# Side-chain replacements in a minibinder against the chi subunit of DNA polymerase III

The target was the chi subunit of DNA polymerase III from Gammaproteobacteria.

Target sequence: MTRIDFYILKASSAGEREMFACRLTEKAFEQGHSIYIHVADETAVARLDELLWTFRADSFLPHERLDVPDADIDTPIHIGFGEEPGPHDDVLINLADDVPLFFSRFRRVAEVIGGDEAHRNAGRERYRFYRDRGYPLEAHNL

Starting binder sequence: GKLTEKEKEKIINKLAKGAAYNLMKIGMSPENVDKISKEERRKRLREYLKRHAPRAKQPYRQVVIEVLKNEKLFEKLLKKVAEIIRAQ

Here is the predicted structure of the unmutated complex.
């Protein structure tokens, strides 16, 4: 059954969710997991694609954006948006505002919740969604 | 395991992207990449690869090591990096 982890940030700046997602991705990748990072749109894909290369000077996180032709689906780290999550089924990191319909194909979902009121309200709605359906939940206040 | 030439090429392309973005972070740009001496560009690329080789996972690590040891592959990577930077 899919396990849900909520990561609740104190900071409300636009880049804090993305920076945290990069650090979480690195940890999961180092542990041997495959990762799909779900974002809101193509602009967010482009921003995260660059950030994964540069967020920490000594990291090397090979990744692929799924919204381009000939995406290398064998790469352990994917970035995408919309309804087509690609082939990974291990770790989903959600940076979008809604629960993606395909969440239950993943072994683990990480919800990254920003510190501002709008993100907190959306996060509470997603928490209720998972709780009401009986998914194992854990919240991490950072 | 032994990589096919196609698999190696995909990895080299990913290395080029990572190197290009990191070198741009420290001052290379579309406007200056061809004004920086080739020797300085080689030095910076080699330093990037040496910094990242211990952190790379297989099969990427073996390709990084091979690029550092093989002048033809290193020059191929250097060309790809410059092309990516120019395209920004």
């Amino acid at each position: 059954m899919t396990r849900i982890d909520f990561y609740i940030l104190k900071a409300s700046s636009a880049g804090e969710r993305e920076m945290f997602a990069c650090r979480l991705t690195e940890k999961a990748f180092e542990q041997g997991h495959s990762i799909y990072i779900h974002v809101a749109d193509e602009t967010a894909v482009a921003r995260l694609d660059e950030l994964l290369w540069t967020f920490r000077a000594d990291s090397f996180l090979p990744h692929e954006r799924l919204d381009v032709p000939d995406a290398d689906i064998d790469t352990p780290i994917h970035i995408g948006f919309g309804e087509e999550p690609g082939p990974h089924d291990d770790v989903l990191i959600n940076l979008a505002d809604d629960v993606p319909l395909f969440f239950s194909r993943f072994r683990r979902v990480a919800e990254v919740i920003g510190g501002d009121e709008a993100h907190r309200n959306a996060g509470r709605e997603r928490y209720r969604f998972y709780r009401d359906r009986g998914y194992p939940l854990e919240a991490h206040n950072l | 395991g032994k990589l096919t030439e196609k698999e190696k090429e995909k990895i080299i392309n990913k290395l080029a992207k990572g190197a290009a973005y990191n070198l741009m972070k420290i001052g290379m740009s579309p406007e200056n990449v061809d004004k920086i001496s080739k020797e300085e560009r080689r030095k910076r690329l080699r330093e990037y690869l040496k910094r990242h080789a211990p952190r790379a996972k297989q099969p990427y690590r073996q390709v990084v090591i091979e690029v550092l040891k093989n002048e033809k592959l290193f020059e191929k990577l250097l060309k790809k990096v410059a092309e990516i930077i120019r395209a920004q």

All structures and outcomes below were computed from structure predictions, and none was measured.

## 1. K17->R and Y21->F

The first mutant carried two replacements in binder helix 1, where K17 lay against target W53, and Y21 against target E50 and W53. Binding was predicted to improve, and this mutant became the baseline, the design on which the next was built and judged. R17 and F21 kept those contacts, and R17 added a salt bridge to target D49. Arginine's longer reach may have helped, although this comparison could not separate the two replacements.

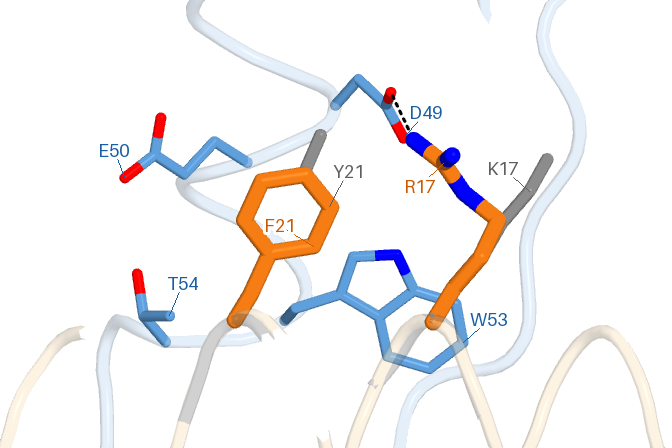
K17->R and Y21->F beside target D49, E50, W53 and T54, with old side chains in gray, new ones in orange and target residues in blue. Dashes in these pictures mark polar contacts in a single prediction; the description keeps to bonds found in a majority of the models.

## 2. R17->W

Binder R17, which paired with target D49 and rested on W53, became tryptophan. The predicted effect on binding was strongly unfavorable, and R17 stayed. The mutant could not be placed reliably on the target. Losing the positive charge beside D49 and adding a rigid, bulky ring may both have contributed.

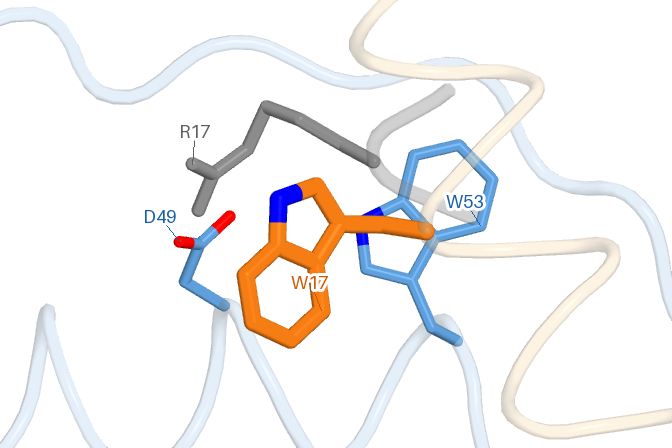
R17->W with target D49 and W53.

## 3. N13->E and Y60->F

Two binder residues changed together: N13 in helix 1, which had no lasting target contact, and Y60 in helix 3, which sat against target F60 and P62. The prediction pointed to a much worse binder, so neither replacement was kept. No trustworthy arrangement of the complex emerged, and the loss could not be assigned to the added charge, the missing hydroxyl or their combination.

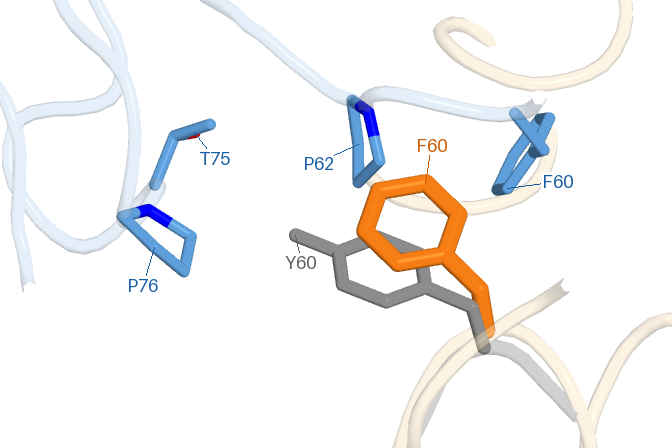
Y60->F, overlaid on the baseline's pose, with target F60, P62, T75 and P76.

## 4. K14->E

K14, in binder helix 1, formed salt bridges with target E64 and D72, and both touched and hydrogen-bonded to T75. Glutamate here appeared highly detrimental to predicted binding, and the baseline stood. The mutant's position on the target was uncertain, but a negative charge facing two acidic residues would plausibly be repelled.

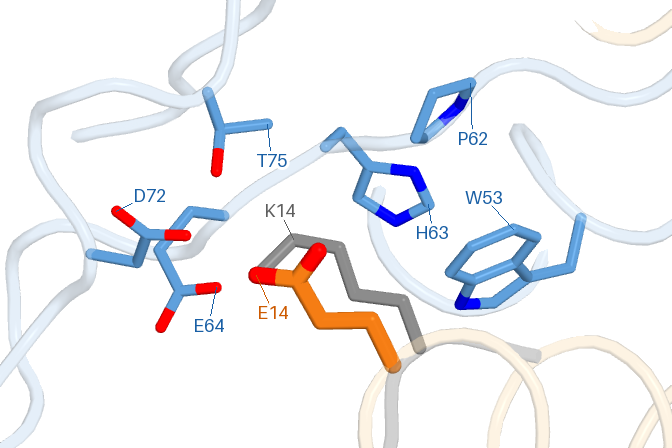
K14->E, overlaid on the baseline's pose, with target W53, P62, H63, E64, D72 and T75.

## 5. Y48->L

Y48, in binder helix 2, only grazed target F60. Predicted binding deteriorated after its replacement by leucine, so tyrosine remained. L48 made no consistent target contact, and binder K57 lost a hydrogen bond to the backbone of target F29. The large ring may have helped position the nearby binder loop, a role a residue can play while hardly touching the target.

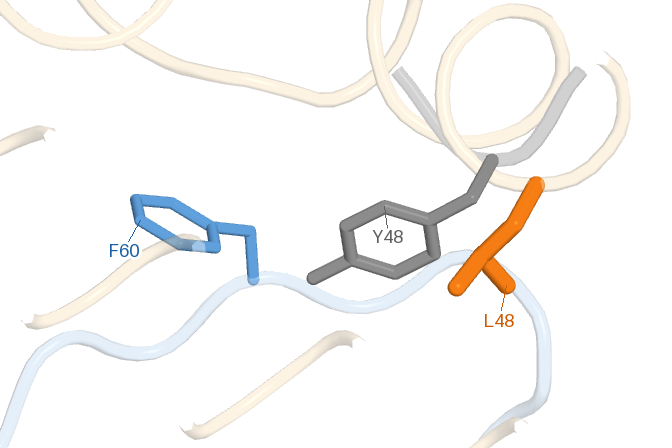
Y48->L beside target F60.

## 6. A56->V

A56, in the binder loop between helices 2 and 3, lay in light contact with target F60. The computed effect of valine was neutral for binding, and alanine was retained. V56 pressed more fully on F60, while binder K57 lost its contact with target E30, so the gain and loss may have cancelled.

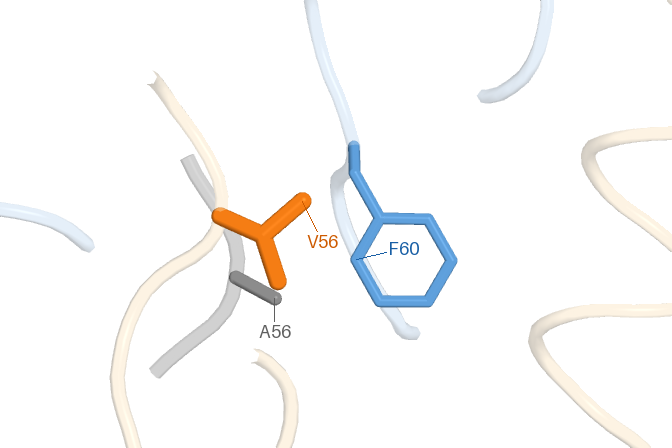
A56->V beside target F60.

## 7. R55->N

In the same loop, binder R55 formed salt bridges with target E30 and D58 and leaned on D58, but also sat near the positive charge of target R56. With asparagine, the mutant was predicted to be a better binder and became the baseline. N55 hydrogen-bonded to the backbone of D58, and binder K14 gained contact with target P62. Relief from repulsion, together with the new contacts, probably outweighed the lost salt bridges.

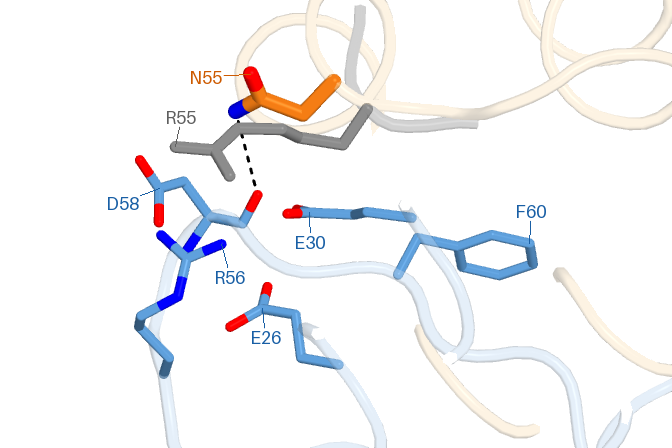
R55->N among target E26, E30, R56, D58 and F60.

## 8. R51->L

R51, in binder helix 2, brushed target A57 and D58. Leucine appeared inconsequential for predicted binding and was not carried forward. L51 settled more closely against both residues, so closer packing at this spot apparently offered little net benefit.

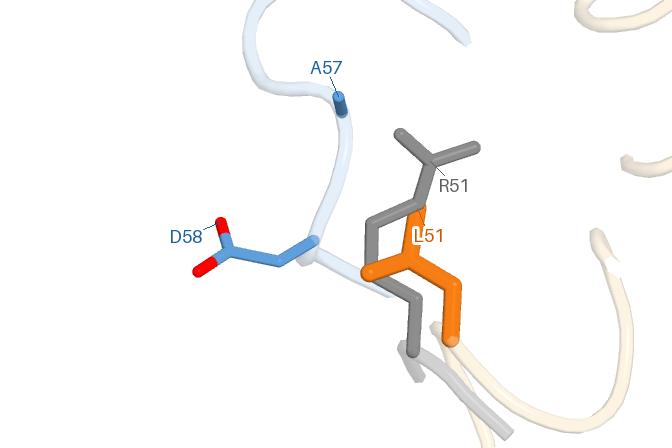
R51->L with target A57 and D58.

## 9. Y60->F

Binder Y60, resting on target F60 and P62, was now replaced by phenylalanine alone. The modelled effect was unfavorable for binding, and tyrosine stayed. The new ring touched the same residues, but binder K14 lost contact with target P62, and binder H52 no longer packed against target S59. The hydroxyl may have helped seat the binder, although it showed no hydrogen bond to the target.

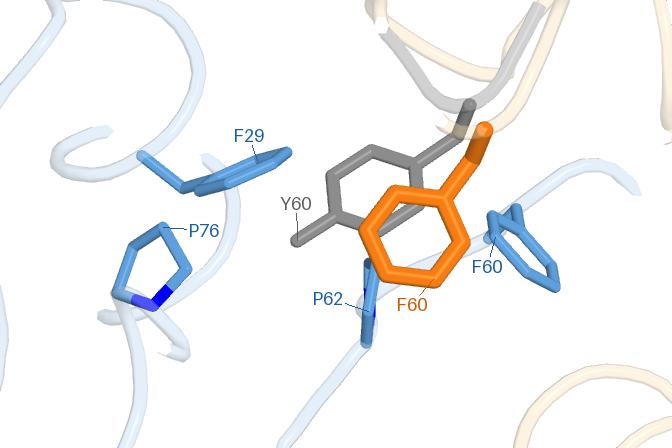
Y60->F with target F29, F60, P62 and P76.

## 10. K14->R

Binder K14 now touched target P62 and T75, hydrogen-bonded to T75 and paired with E64 and D72. Arginine was predicted to make a worse binder and was not adopted. R14 kept both salt bridges and lay against D72, but lost the interactions with P62 and T75. Its broad charged end probably fitted less well, which suggested that charge alone was not enough here.

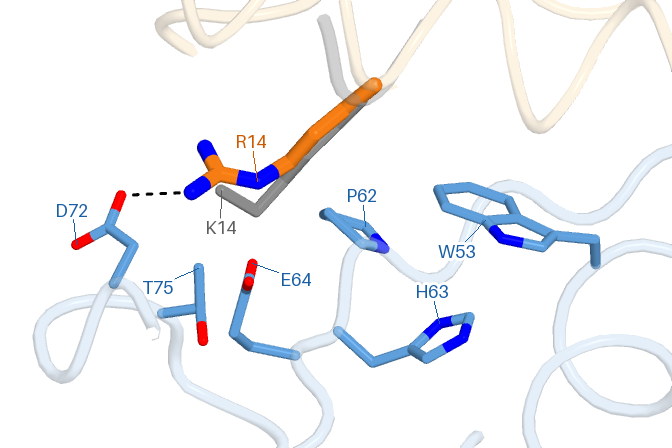
K14->R with target W53, P62, H63, E64, D72 and T75.

## 11. Y60->I

Isoleucine took the place of binder Y60 against target F60 and P62. It appeared detrimental to computed binding, leaving the baseline unchanged. I60 still touched both residues, while binder K14 lost its salt bridge to target D72 and gained a hydrogen bond to the backbone of target H63. As with phenylalanine, contacts shifted elsewhere, hinting that the whole tyrosine side chain mattered to how the binder sat.

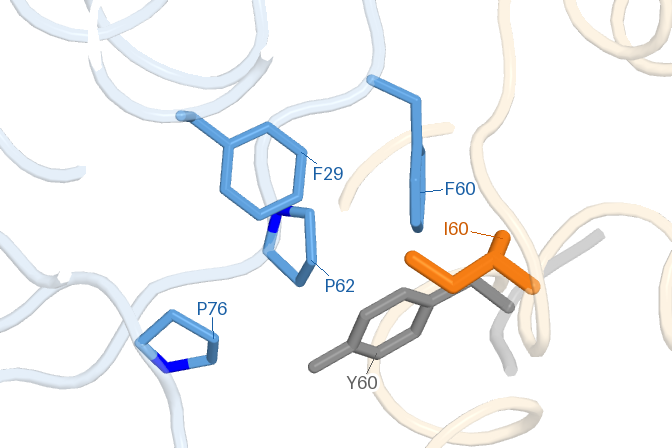
Y60->I with target F29, F60, P62 and P76.

## 12. K14->L

Leucine replaced binder K14, which had salt bridges to target E64 and D72, a hydrogen bond to T75 and packing against P62 and T75. Predicted binding improved, and L14 entered the baseline. It gave up all those contacts and lay against target W53 instead. Exposed salt bridges often yield little because water competes for the charges, so covering the tryptophan with a nonpolar side chain may have been worth more.

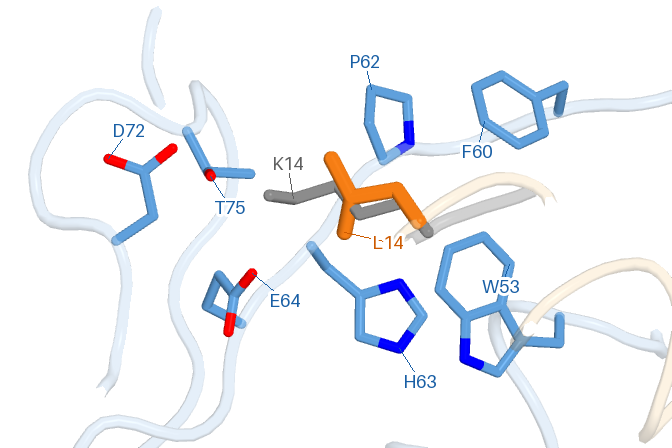
K14->L with target W53, F60, P62, H63, E64, D72 and T75.

## 13. K50->E

K50, in binder helix 2, had no persistent contact with the target. The predicted effect of reversing its charge was neutral for binding, and lysine was kept. The glutamate found no partner on the target either, probably because it lay too far away.

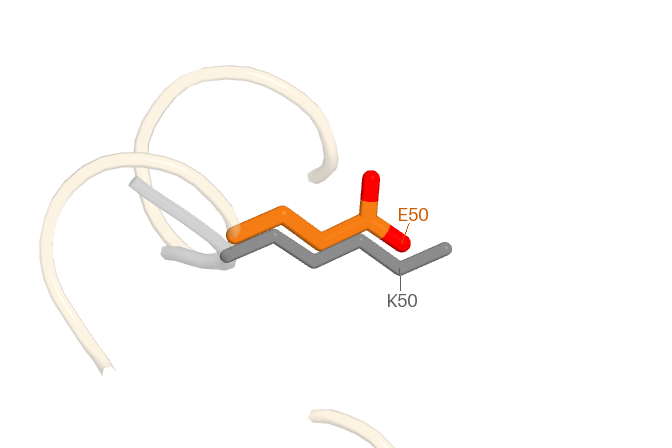
K50->E, with no target residue near enough to be drawn.

## 14. H52->L

H52, also in binder helix 2, hydrogen-bonded to the backbone of target A57 and S59 and lay against D58 and S59. The leucine mutant was predicted to be a much better binder and became the baseline.

L52 lost those hydrogen bonds and packed against target D58 and F60. Binder N22 gained contact with target T54, and binder Y60 with target F29, while binder N55 moved its hydrogen bond from the backbone of D58 to its side chain. Leucine probably suited the nonpolar F60 ring and let the wider interface settle more closely.

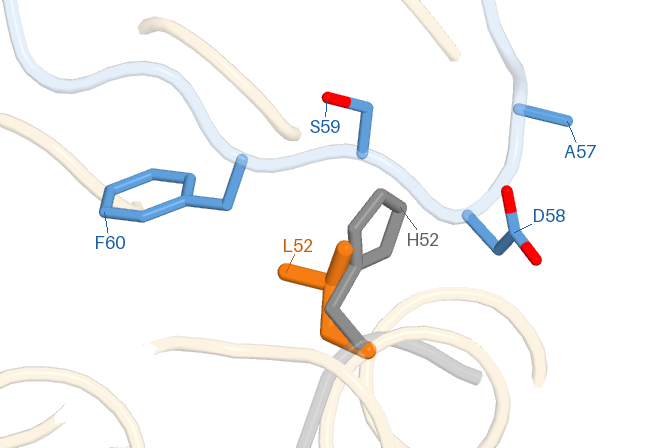
H52->L with target A57, D58, S59 and F60.

## 15. L15->P

L15, within binder helix 1, rested on target F60. Proline appeared severely detrimental to predicted binding, so leucine stayed. P15 still touched F60, but the surroundings rearranged. Binder N22 lost its packing against target T54, and binder L52 against target D58, while binder N55 traded its hydrogen bond to D58 for simple contact. Binder L14 reached target P62, and binder K57 hydrogen-bonded to the backbone of target F29. Proline lacks the backbone amide hydrogen that helices rely on, and it probably distorted this one.

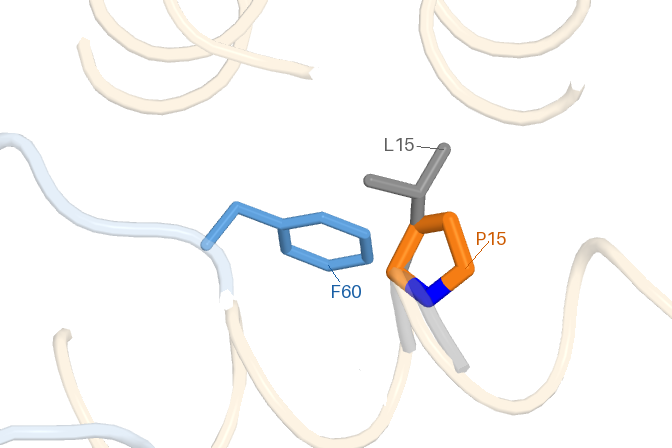
L15->P beside target F60.

## 16. F21->W

Binder F21 lay against target E50 and W53. Predicted binding remained comparable after its replacement by tryptophan, and F21 was retained. W21 kept both contacts, and binder R17 gained a salt bridge to target E64 and a hydrogen bond to the backbone of target H63. The smaller ring apparently sufficed, and the contacts did not explain why these additions brought no benefit.

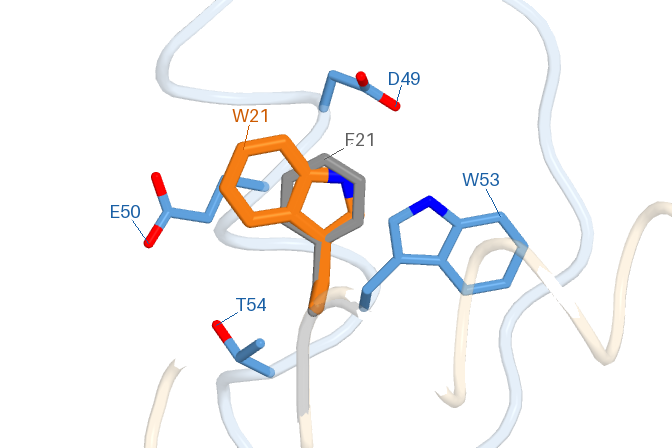
F21->W with target D49, E50, W53 and T54.

## 17. F21->Y

Binder F21, against target E50 and W53, was returned to the starting tyrosine. The computed effect was neutral for binding, and the baseline held. Y21 packed against the same residues, and binder R17 again gained bonds to target E64 and the H63 backbone. The three aromatic residues thus seemed interchangeable. This suggested that K17->R had supplied the first mutant's gain, although the baseline had changed since then.

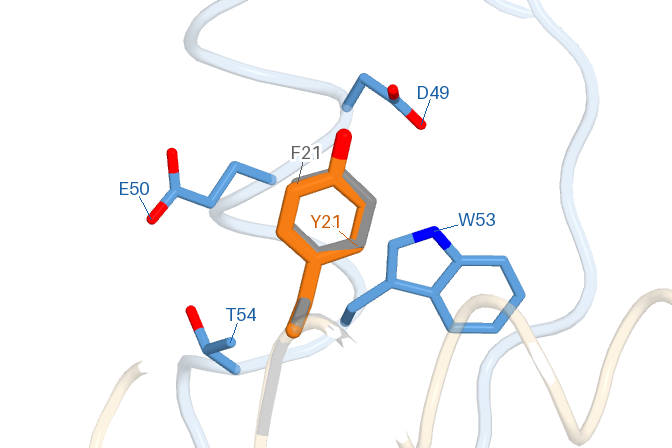
F21->Y with target D49, E50, W53 and T54.

## The best design and what the predictions favored

Mutant 14 ranked best overall, carrying K14->L, K17->R, Y21->F, H52->L and R55->N. It was predicted to bind far better than the starting design, and its interface was modelled with confidence.

Final binder sequence: GKLTEKEKEKIINLLARGAAFNLMKIGMSPENVDKISKEERRKRLREYLKRLAPNAKQPYRQVVIEVLKNEKLFEKLLKKVAEIIRAQ

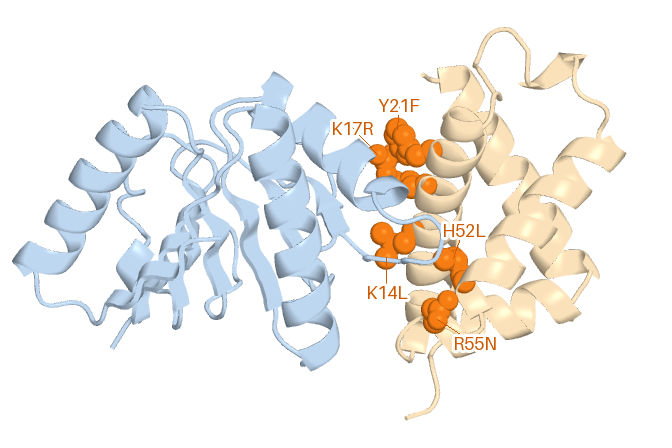
The whole final complex, with the target in pale blue, the binder in pale orange and side chains that differ from the start as orange spheres.

The predictions favored nonpolar cover for two aromatic target residues, W53 and F60. Against W53, they supported leucine at binder position 14, an aromatic ring at 21, and arginine at 17, which also paired with target D49. Against F60, they favored leucine at binder positions 15 and 52, the latter giving the largest gain. Binder position 60 did best with tyrosine, which also reached target F29 and P62.

Polar contacts surrounded this core in the favored model. Binder N22 and K25 hydrogen-bonded to the backbone of target W53 and T54, respectively, and binder K10 paired with target D72 and D74, though none of these three was varied. At binder position 55, close to target R56, neutral asparagine was preferred to arginine.

The predictions argued against glutamate or arginine at binder position 14, proline at 15, tryptophan at 17, leucine at 48, and phenylalanine or isoleucine at 60. Extra packing at 51 or 56 brought no clear benefit, whereas giving up polar contacts was favored where a leucine could cover target W53 or F60.